# Editing a nanobody against a guanylate cyclase domain protein

The target is a guanylate cyclase domain-containing protein from Methylobacteriaceae, possibly just one domain of it.

Target sequence: MAALSAAADEPIPMVKKQALVWFSDVAGFSALSEQLDADGVGDVLRRVIGPQVDEIEAAGGQIDKYMGDGVMAFWLCPGDARLARAVADATGAAERAVARVNEIARREALQIGIRIGLHAGEVAVGDFGGGQRIAFTLVGQVVNAAARYEQYKPKPGARDGAIRLSDTVYGHLPRERRAGFNQDPVAFVDKHDRPFTAYLSHV

Starting nanobody: DVQLVESGGGLVQPGGSLRLSCAASESLSSLGAMAWYRQGPGEQRELVAVIFSNGGTNYADSVKGRFTISRDNAKNMVYLLMSNLRPEDTAVYYCNRYLREPWGQGTQVTVSS

In silico complex, binder last:
Amino acid sequence: MAALSAAADEPIPMVKKQALVWFSDVAGFSALSEQLDADGVGDVLRRVIGPQVDEIEAAGGQIDKYMGDGVMAFWLCPGDARLARAVADATGAAERAVARVNEIARREALQIGIRIGLHAGEVAVGDFGGGQRIAFTLVGQVVNAAARYEQYKPKPGARDGAIRLSDTVYGHLPRERRAGFNQDPVAFVDKHDRPFTAYLSHV
Amino acid sequence: DVQLVESGGGLVQPGGSLRLSCAASESLSSLGAMAWYRQGPGEQRELVAVIFSNGGTNYADSVKGRFTISRDNAKNMVYLLMSNLRPEDTAVYYCNRYLREPWGQGTQVTVSS
């Protein structure tokens, strides 16, 4: 982190690192928010963002930013051993976050659920005196890829899952964790009609 | 501060009906979404039904098709019409703004033969 500090007249450099990226949003939030006042919207956000933050941080992840109803977070993971650990930690956090949010939604009759995309790749990271940030402009492809897994919309009757893993992430999933995910990936297209595949959680 | 007073509970046989009422001390339009909650013996408080300012409604799965929430903005009243009551519906029922902790005494509903 000290390597990202800069002299007074120099721009702070962005350092490229390998990371697992968590990108999430809330299915059904726009429709629900139209029915609520500002206090109600805040209450819903607290109920869906809070569990994610808690589980991400407990699993060693770092929050990068909030995006309305969504969360972006990351785990630094140089090399295959660190990537495998990050995958185990992040998928565990995701499963617990989904379970917590689903229970809240059931209890409050909220027509919502969280969708979480997990992807690993190169990101740009800047540190301005105490934390790490992901710069969208330098690693937009990695962030866009993570968002695509979160944005998957199944056809009627097709399988769905709250947690969507890229091939890279699924391939590093510990064997004992694979029971929570379908072995057969789903194929879909993003908003630009490019083909993608994702491995879906059973939840 | 808003006062919310629940009434209409009582003892009823299985299959029976009751209508609960919630009187608000101020305009329902300023309160936004309103809800009924219940707490059975030894259970956590749970949502029963919610009605939004635009008239939209949602229900807990356990009561769908049997209960109807409604509001009367002119009278500042929220209602819960309960039909085909079951012993599992026995609880204290509370009214409040949606997603807020209930504050009132509630009204007891007991479904027993």
């Amino acid at each position: 982190m000290a390597a990202l500090s800069a002299a007074a007249d120099e721009p702070i450099p962005m350092v490229k690192k390998q990371a697992l990226v968590w990108f999430s949003d809330v299915a059904g939030f726009s429709a629900l928010s139209e029915q609520l006042d500002a206090d109600g919207v805040g209450d819903v956000l607290r109920r869906v963002i809070g569990p994610q933050v808690d589980e991400i941080e407990a699993a060693g992840g770092q929050i990068d930013k909030y995006m309305g109803d969504g969360v972006m977070a990351f785990w630094l993971c140089p090399g295959d051993a660190r990537l495998a650990r990050a995958v185990a930690d992040a998928t565990g956090a995701a499963e617990r976050a989904v379970a917590r949010v689903n229970e809240i939604a059931r209890r409050e009759a909220l027509q919502i659920g969280i969708r979480i995309g997990l992807h690993a790749g190169e990101v740009a990271v800047g540190d301005f005196g105490g934390g790490q940030r992901i710069a969208f402009t330098l690693v937009g492809q990695v962030v866009n890829a993570a968002a695509r897994y979160e944005q998957y919309k199944p056809k009627p009757g097709a399988r769905d899952g709250a947690i969507r893993l890229s091939d890279t992430v699924y391939g590093h999933l510990p064997r004992e964790r694979r029971a929570g995910f379908n072995q057969d990936p789903v194929a879909f297209v993003d908003k630009h009609d490019r083909p993608f595949t994702a491995y879906l959680s059973h939840v | 501060d808003v006062q919310l007073v629940e009434s209409g509970g009582g003892l009823v046989q299985p299959g029976g009906s009751l209508r609960l009422s919630c009187a608000a001390s101020e305009s329902l339009s300023s309160l936004g979404a309103m809800a009924w909650y219940r707490q059975g013996p030894g259970e956590q408080r749970e949502l029963v039904a919610v009605i939004f300012s635009n008239g939209g409604t949602n229900y807990a799965d356990s009561v769908k098709g049997r209960f109807t929430i409604s509001r009367d903005n002119a009278k500042n009243m929220v209602y819960l019409l309960m039909s085909n009551l079951r012993p599992e519906d026995t609880a204290v029922y509370y009214c409040n703004r949606y997603l807020r902790e209930p504050w009132g005494q509630g009204t007891q509903v007991t479904v027993s033969s």

The site has an acidic stretch around target Asp37, Asp39 and Asp43, with Arg47 further along the helix. Target Leu36, Ala109 and Leu110 offer nonpolar surface, and Arg107 and Glu108 meet the binder's framework. Numbering is sequential along each chain, with no antibody scheme applied.

Every structure here is predicted, and every outcome is computed from the modelled interface rather than measured. Each round edits the incumbent, the best design so far.

## Asparagine 58 to tyrosine

Binder Asn58, in CDR2, hydrogen-bonds to the backbone of target Ala109. Can an aromatic ring take its place?

The edit is expected to hurt and is dropped. No reliable pose emerges, so the lost hydrogen bond is only a possible cause.

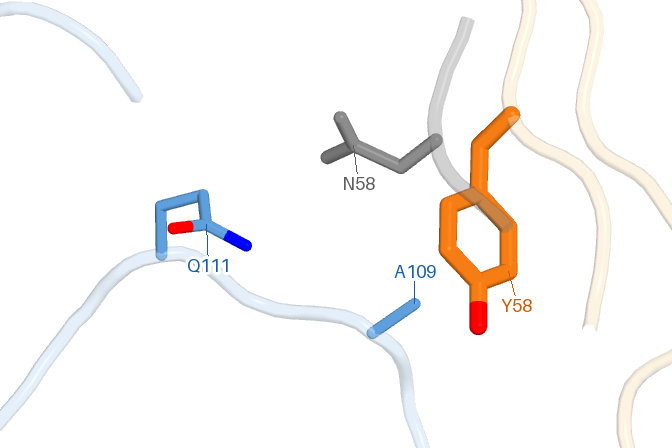
Asparagine 58 to tyrosine near target Ala109 and Gln111, with the old side chain gray, the new one orange and target residues blue. These views use one predicted model apiece and draw its polar contacts as dashes; a bond that most other predictions lack is treated as absent in the text.

## Leucine 99 to valine

In CDR3, Leu99 rests against target Asp43, Arg47 and Glu108, and its backbone hydrogen-bonds to that arginine. What does a shorter side chain do?

The calculation disfavors it. The docking is uncertain, but valine may lack the reach to span these residues.

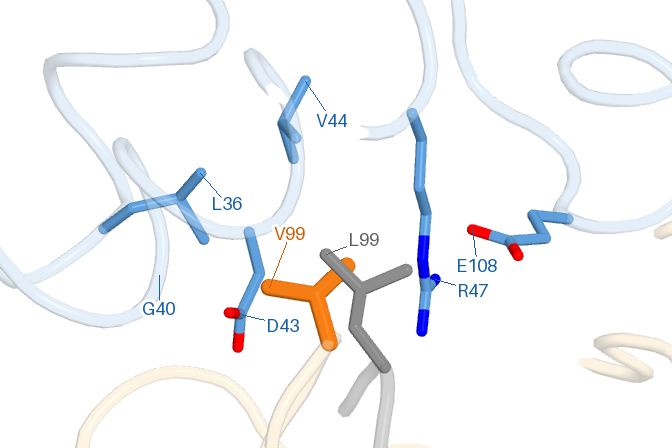
Leucine 99 to valine among target Asp43, Val44, Arg47 and Glu108.

## Arginine 97 to histidine, leucine 99 to glycine

Binder Arg97, also in CDR3, forms a salt bridge with target Asp37. What happens if it becomes histidine while Leu99 gives up its side chain?

The pair is predicted to diminish binding, and the starting design stays. With no dependable pose, lost charge and lost packing are both plausible causes.

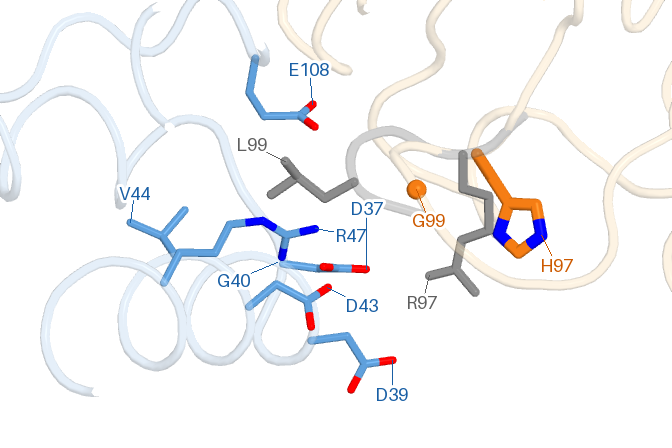
Arginine 97 to histidine and leucine 99 to glycine, overlaid on the earlier pose near target Asp37, Asp43 and Arg47.

## Serine 53 to leucine

Binder Ser53, in CDR2, has no consistent target contact. How does leucine fare there?

It is predicted to boost binding and joins the incumbent. Leu53 lies against target Asp37, binder Arg97 gains a salt bridge to target Asp39, and the backbone of binder Arg45 hydrogen-bonds to target Arg107. The added bulk may seat the whole nanobody more snugly.

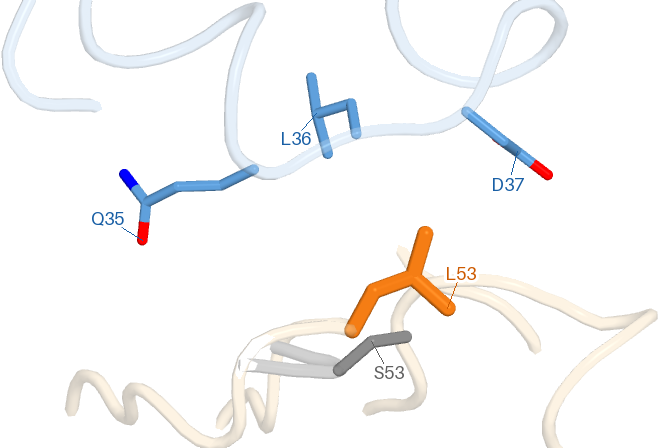
Serine 53 to leucine beside target Gln35, Leu36 and Asp37.

## Leucine 53 to aspartate

Binder Leu53 now touches target Asp37. Would a similarly sized, charged side chain serve?

Aspartate is strongly disfavored by the calculation, so leucine remains. The pose is unresolved, though repulsion from the target's acidic stretch is a reasonable inference.

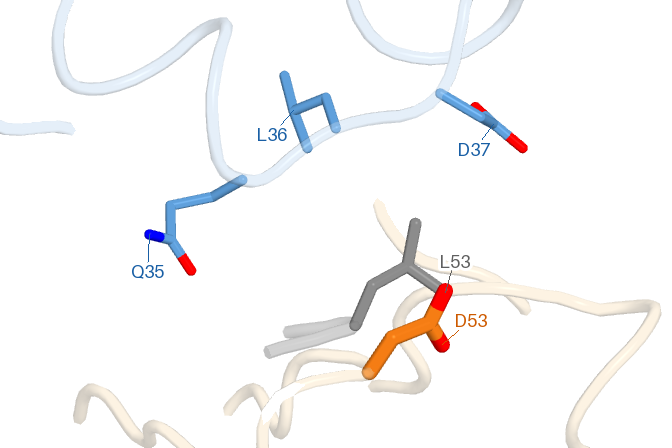
Leucine 53 to aspartate beside target Gln35, Leu36 and Asp37.

## Phenylalanine 52 to tyrosine, asparagine 58 to tyrosine

In CDR2, Phe52 covers target Leu32, Gln35 and Leu36, while Asn58 bonds to the backbone of target Ala109. What do two tyrosines offer?

Together they are expected to help, and both are kept. Tyr52 holds on to target Gln35 and Leu36, and Tyr58 leans on target Ala109, although binder Arg100 loses its salt bridge to target Asp39. Tyr58 was disfavored in the starting design, so its effect may depend on its CDR2 neighbors, or Tyr52 may outweigh it.

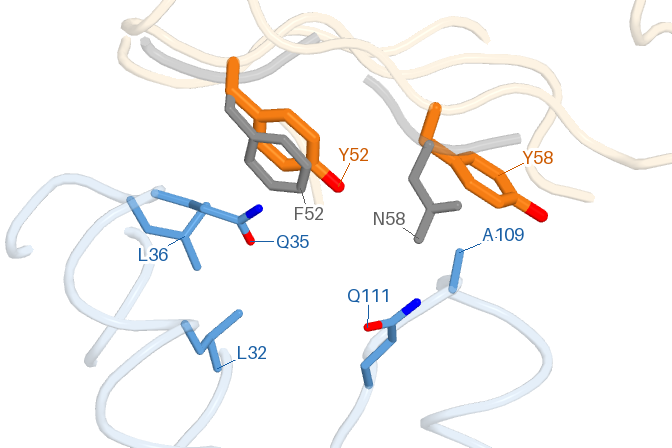
Phenylalanine 52 to tyrosine and asparagine 58 to tyrosine near target Gln35, Leu36 and Ala109.

## Glycine 32 to methionine, arginine 97 to phenylalanine

Binder Gly32, in CDR1, grazes target Asp37, and binder Arg97 pairs with target Asp37 and Asp39. Can nonpolar bulk stand in for both?

The edits are predicted to diminish binding sharply and are discarded. No clear docking results. Phenylalanine cannot balance the aspartates, and methionine may crowd them.

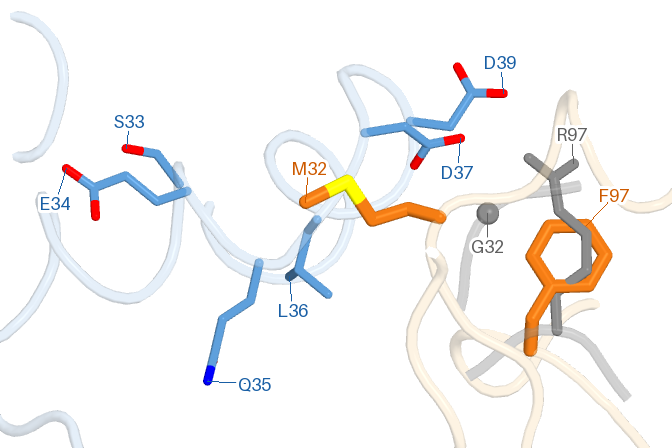
Glycine 32 to methionine and arginine 97 to phenylalanine, overlaid on the earlier pose near target Asp37 and Asp39.

## Leucine 99 to methionine

Binder Leu99 now contacts target Asp43, Arg47, Glu108 and Leu110. Is a longer, flexible chain interchangeable with it?

Methionine is expected to hurt considerably, so Leu99 stays. Met99 keeps the backbone bond and lies against target Val44, Glu108 and Leu110, but no longer against Asp43 and Arg47. Binder Arg100 also stops sitting close to the like-charged target Arg46, which evidently does not compensate. Taken with valine, this suggests that leucine's particular shape matters.

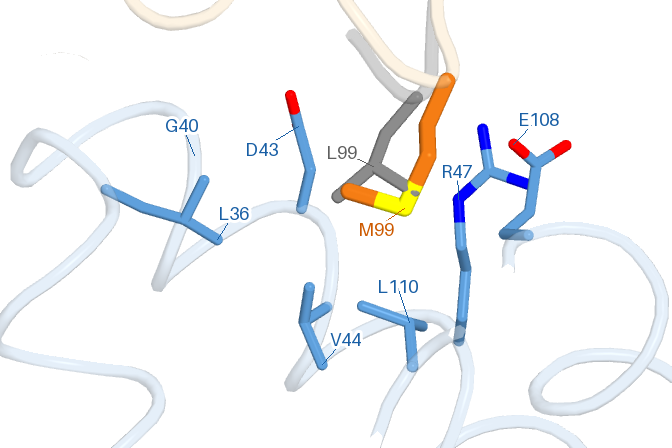
Leucine 99 to methionine among target Asp43, Val44, Arg47, Glu108 and Leu110.

## Leucine 28 to isoleucine, leucine 53 to serine, tyrosine 58 to asparagine

Binder Leu28, in CDR1, has no regular contact, Leu53 now only brushes target Gln35, and Tyr58 sits on target Ala109. What follows from one conservative swap and two reversions?

The calculation heavily disfavors the trio, and none is kept. The pose is unreliable and the edits cannot be separated, though thinning CDR2 may remove support.

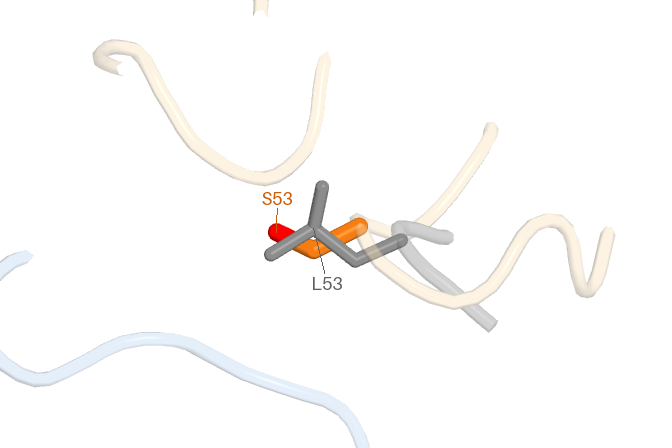
Leucine 53 to serine, with no target residue near enough to draw.

## Tyrosine 52 to isoleucine

Binder Tyr52 lies over target Gln35 and Leu36. Is any large hydrophobic side chain enough?

Isoleucine is predicted to diminish binding greatly and is rejected. The model settles on no pose, but a flat ring, whether phenylalanine or tyrosine, probably covers this patch better.

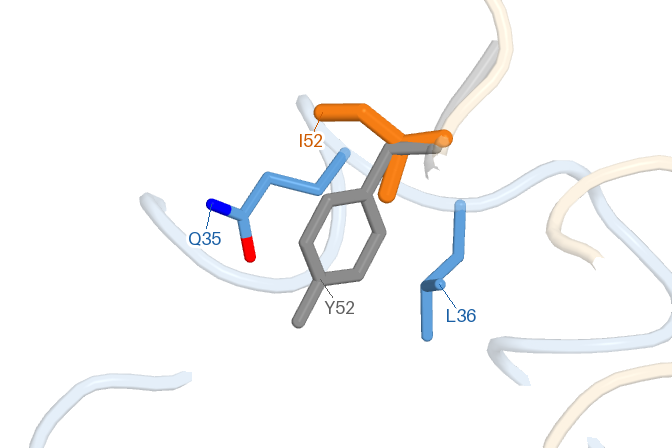
Tyrosine 52 to isoleucine, overlaid on the earlier pose near target Gln35 and Leu36.

## Leucine 53 to serine, glutamate 101 to serine

Binder Leu53 skims target Gln35, and Glu101, in CDR3, makes no lasting contact. Do such peripheral residues matter?

The two serines are expected to hurt badly, leaving the incumbent unchanged. Local contacts look much the same, yet binder Arg97 loses its salt bridge to target Asp37. The effect may be indirect, through loop positioning, and could come from either edit.

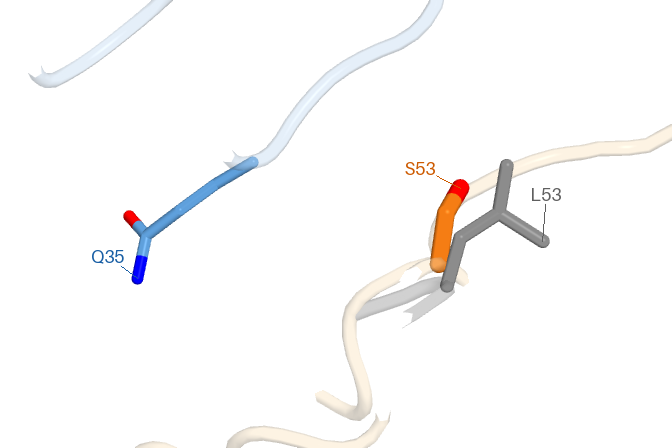
Leucine 53 to serine beside target Gln35.

## Tyrosine 98 to arginine

In CDR3, Tyr98 nestles against target Leu36, Glu108 and Leu110 and hydrogen-bonds to the backbone of Glu108. How does a positive charge do here?

It is strongly disfavored by the calculation, and tyrosine stays. No trustworthy pose appears. Despite the nearby glutamate, two target leucines probably make poor surroundings for a charge.

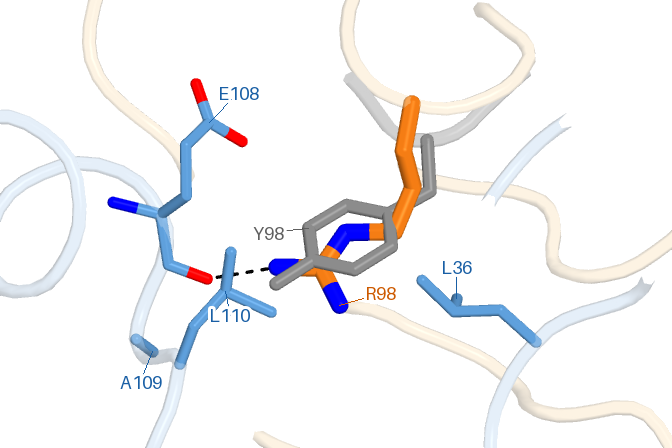
Tyrosine 98 to arginine among target Leu36, Glu108, Ala109 and Leu110.

## Tyrosine 52 to leucine, tyrosine 58 to phenylalanine, arginine 100 to asparagine

The binder's Tyr52 covers target Gln35 and Leu36, and its Tyr58 meets target Ala109. Its Arg100, in CDR3, pairs with target Asp43 but lies near target Arg46. What if all three change?

The set is predicted to diminish binding steeply and is dropped. Without a firm pose, the lost ring, hydroxyl and salt bridge all remain suspects.

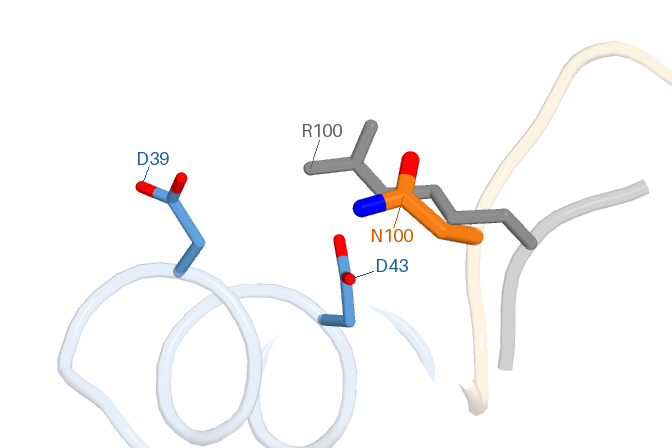
Arginine 100 to asparagine, overlaid on the earlier pose near target Asp39 and Asp43.

## Leucine 28 to isoleucine, leucine 31 to tryptophan, alanine 33 to glutamine

In CDR1, Leu28 stays clear of the target, Leu31 grazes target Asp37, and Ala33 grazes target Leu36. What does reworking this loop bring?

The calculation favors it, and all three edits enter the incumbent. Ile28 and Trp31 add no evident contact, but Gln33 presses on target Leu36 and hydrogen-bonds to both backbone and side chain of target Asp37. The backbone of binder Gly32 bonds to that aspartate too, while binder Tyr37 and Arg97 gain packing on target Glu108 and Asp39, respectively. The polar network may explain the gain, though this round isolates no edit.

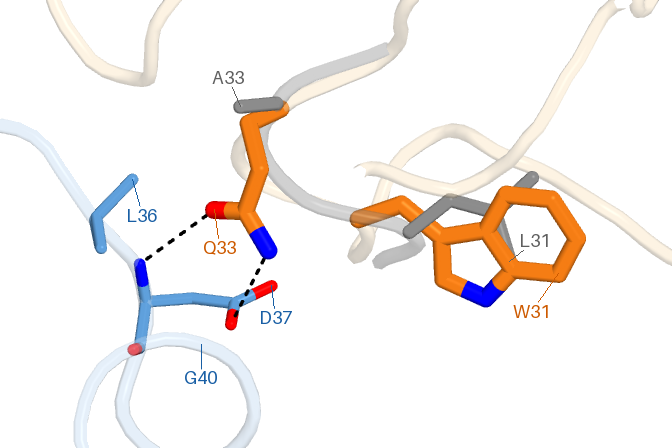
Leucine 31 to tryptophan and alanine 33 to glutamine near target Leu36, Asp37 and Gly40.

## Leucine 53 to asparagine, tyrosine 58 to tryptophan

Binder Leu53 now rests on target Leu36 and shares a backbone hydrogen bond with target Gln35, while Tyr58 still meets target Ala109. How do an amide and a larger ring compare?

They are expected to hurt substantially, and neither is retained. The docking is unclear. Asparagine may suit the target leucine poorly, or tryptophan may be too large.

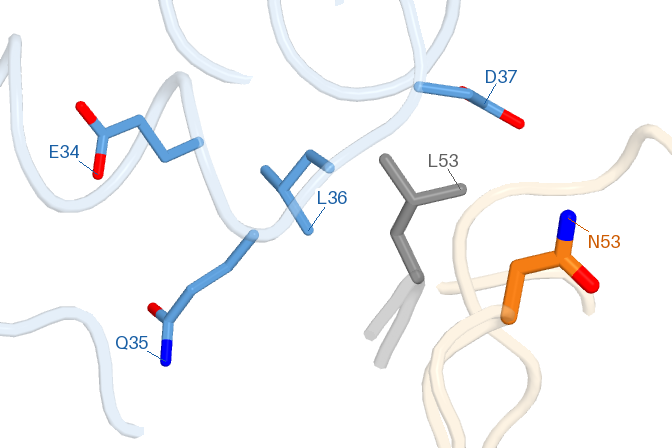
Leucine 53 to asparagine, overlaid on the earlier pose near target Gln35, Leu36 and Asp37.

## Arginine 97 to tyrosine

Binder Arg97 forms salt bridges with target Asp37 and Asp39. Can a hydroxyl-bearing ring substitute?

Tyrosine is predicted to diminish binding severely, so arginine stays. No convincing pose results. Histidine and phenylalanine came with other edits, but this one stands alone and suggests that the aspartates need a positive partner.

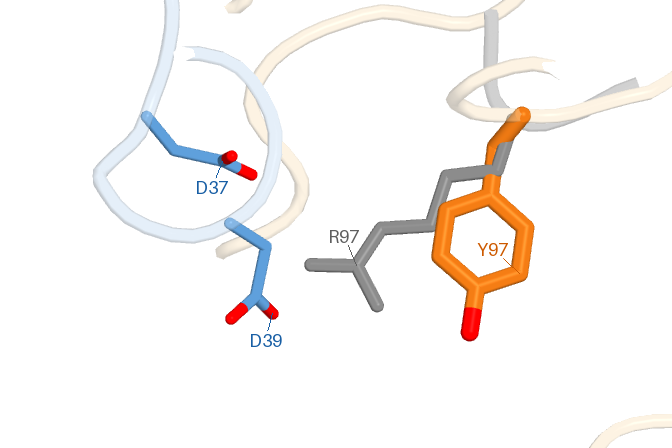
Arginine 97 to tyrosine, overlaid on the earlier pose near target Asp37 and Asp39.

## Glutamine 33 to alanine

Binder Gln33 touches target Leu36 and hydrogen-bonds to target Asp37. What happens if it alone reverts?

The reversion is disfavored by the calculation, and Gln33 is kept. Ala33 loses the hydrogen bonds and hardly reaches target Leu36, and binder Leu53 loses its packing there too. Glutamine therefore seems to contribute in its own right.

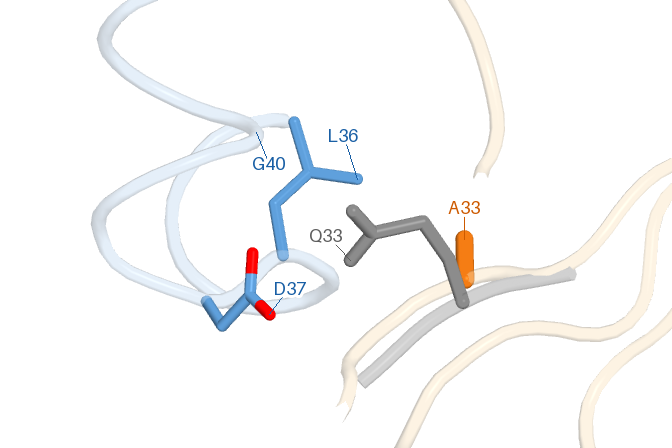
Glutamine 33 to alanine near target Leu36, Asp37 and Gly40.

## The resulting nanobody

The best design overall comes from the CDR1 round, and carries Ile28, Trp31, Gln33, Tyr52, Leu53 and Tyr58. Its interface is confidently modelled, and its predicted binding is far better than the starting design's.

Final sequence: DVQLVESGGGLVQPGGSLRLSCAASESISSWGQMAWYRQGPGEQRELVAVIYLNGGTYYADSVKGRFTISRDNAKNMVYLLMSNLRPEDTAVYYCNRYLREPWGQGTQVTVSS

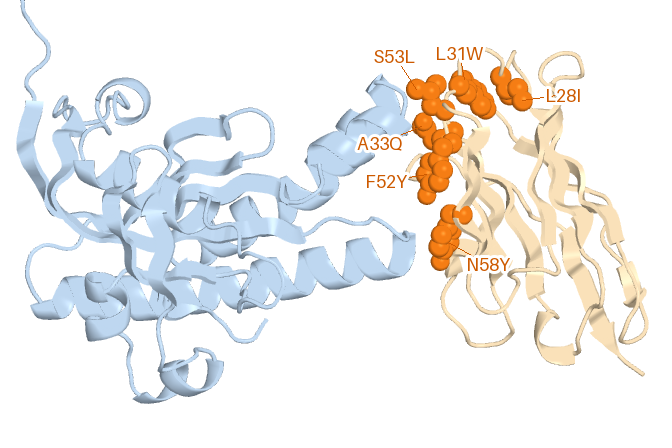
The final complex, with the target pale blue, the binder pale orange and side chains that differ from the start as orange spheres.

## What this target wants

The predictions favor arginine at binder position 97, facing target Asp37 and Asp39, and glutamine at 33, hydrogen-bonding to target Asp37. Binder Arg100 pairs with target Asp39 and Asp43, though it is never edited alone.

Around target Leu36, they favor aromatic rings at binder positions 52 and 98 and leucine at 53. Leucine is also preferred at 99, against target Asp43, Arg47 and Glu108. Binder Tyr58, on target Ala109, is favored only in company with other CDR2 edits. The framework's Tyr37, Gln44 and Leu47 hold the target's Arg107 to Ala109 segment but are untested.

On the binder, the predictions advise against losing the charge at 97, placing an acid at 53 or a charge at 98, removing the ring at 52, and either shortening or lengthening Leu99.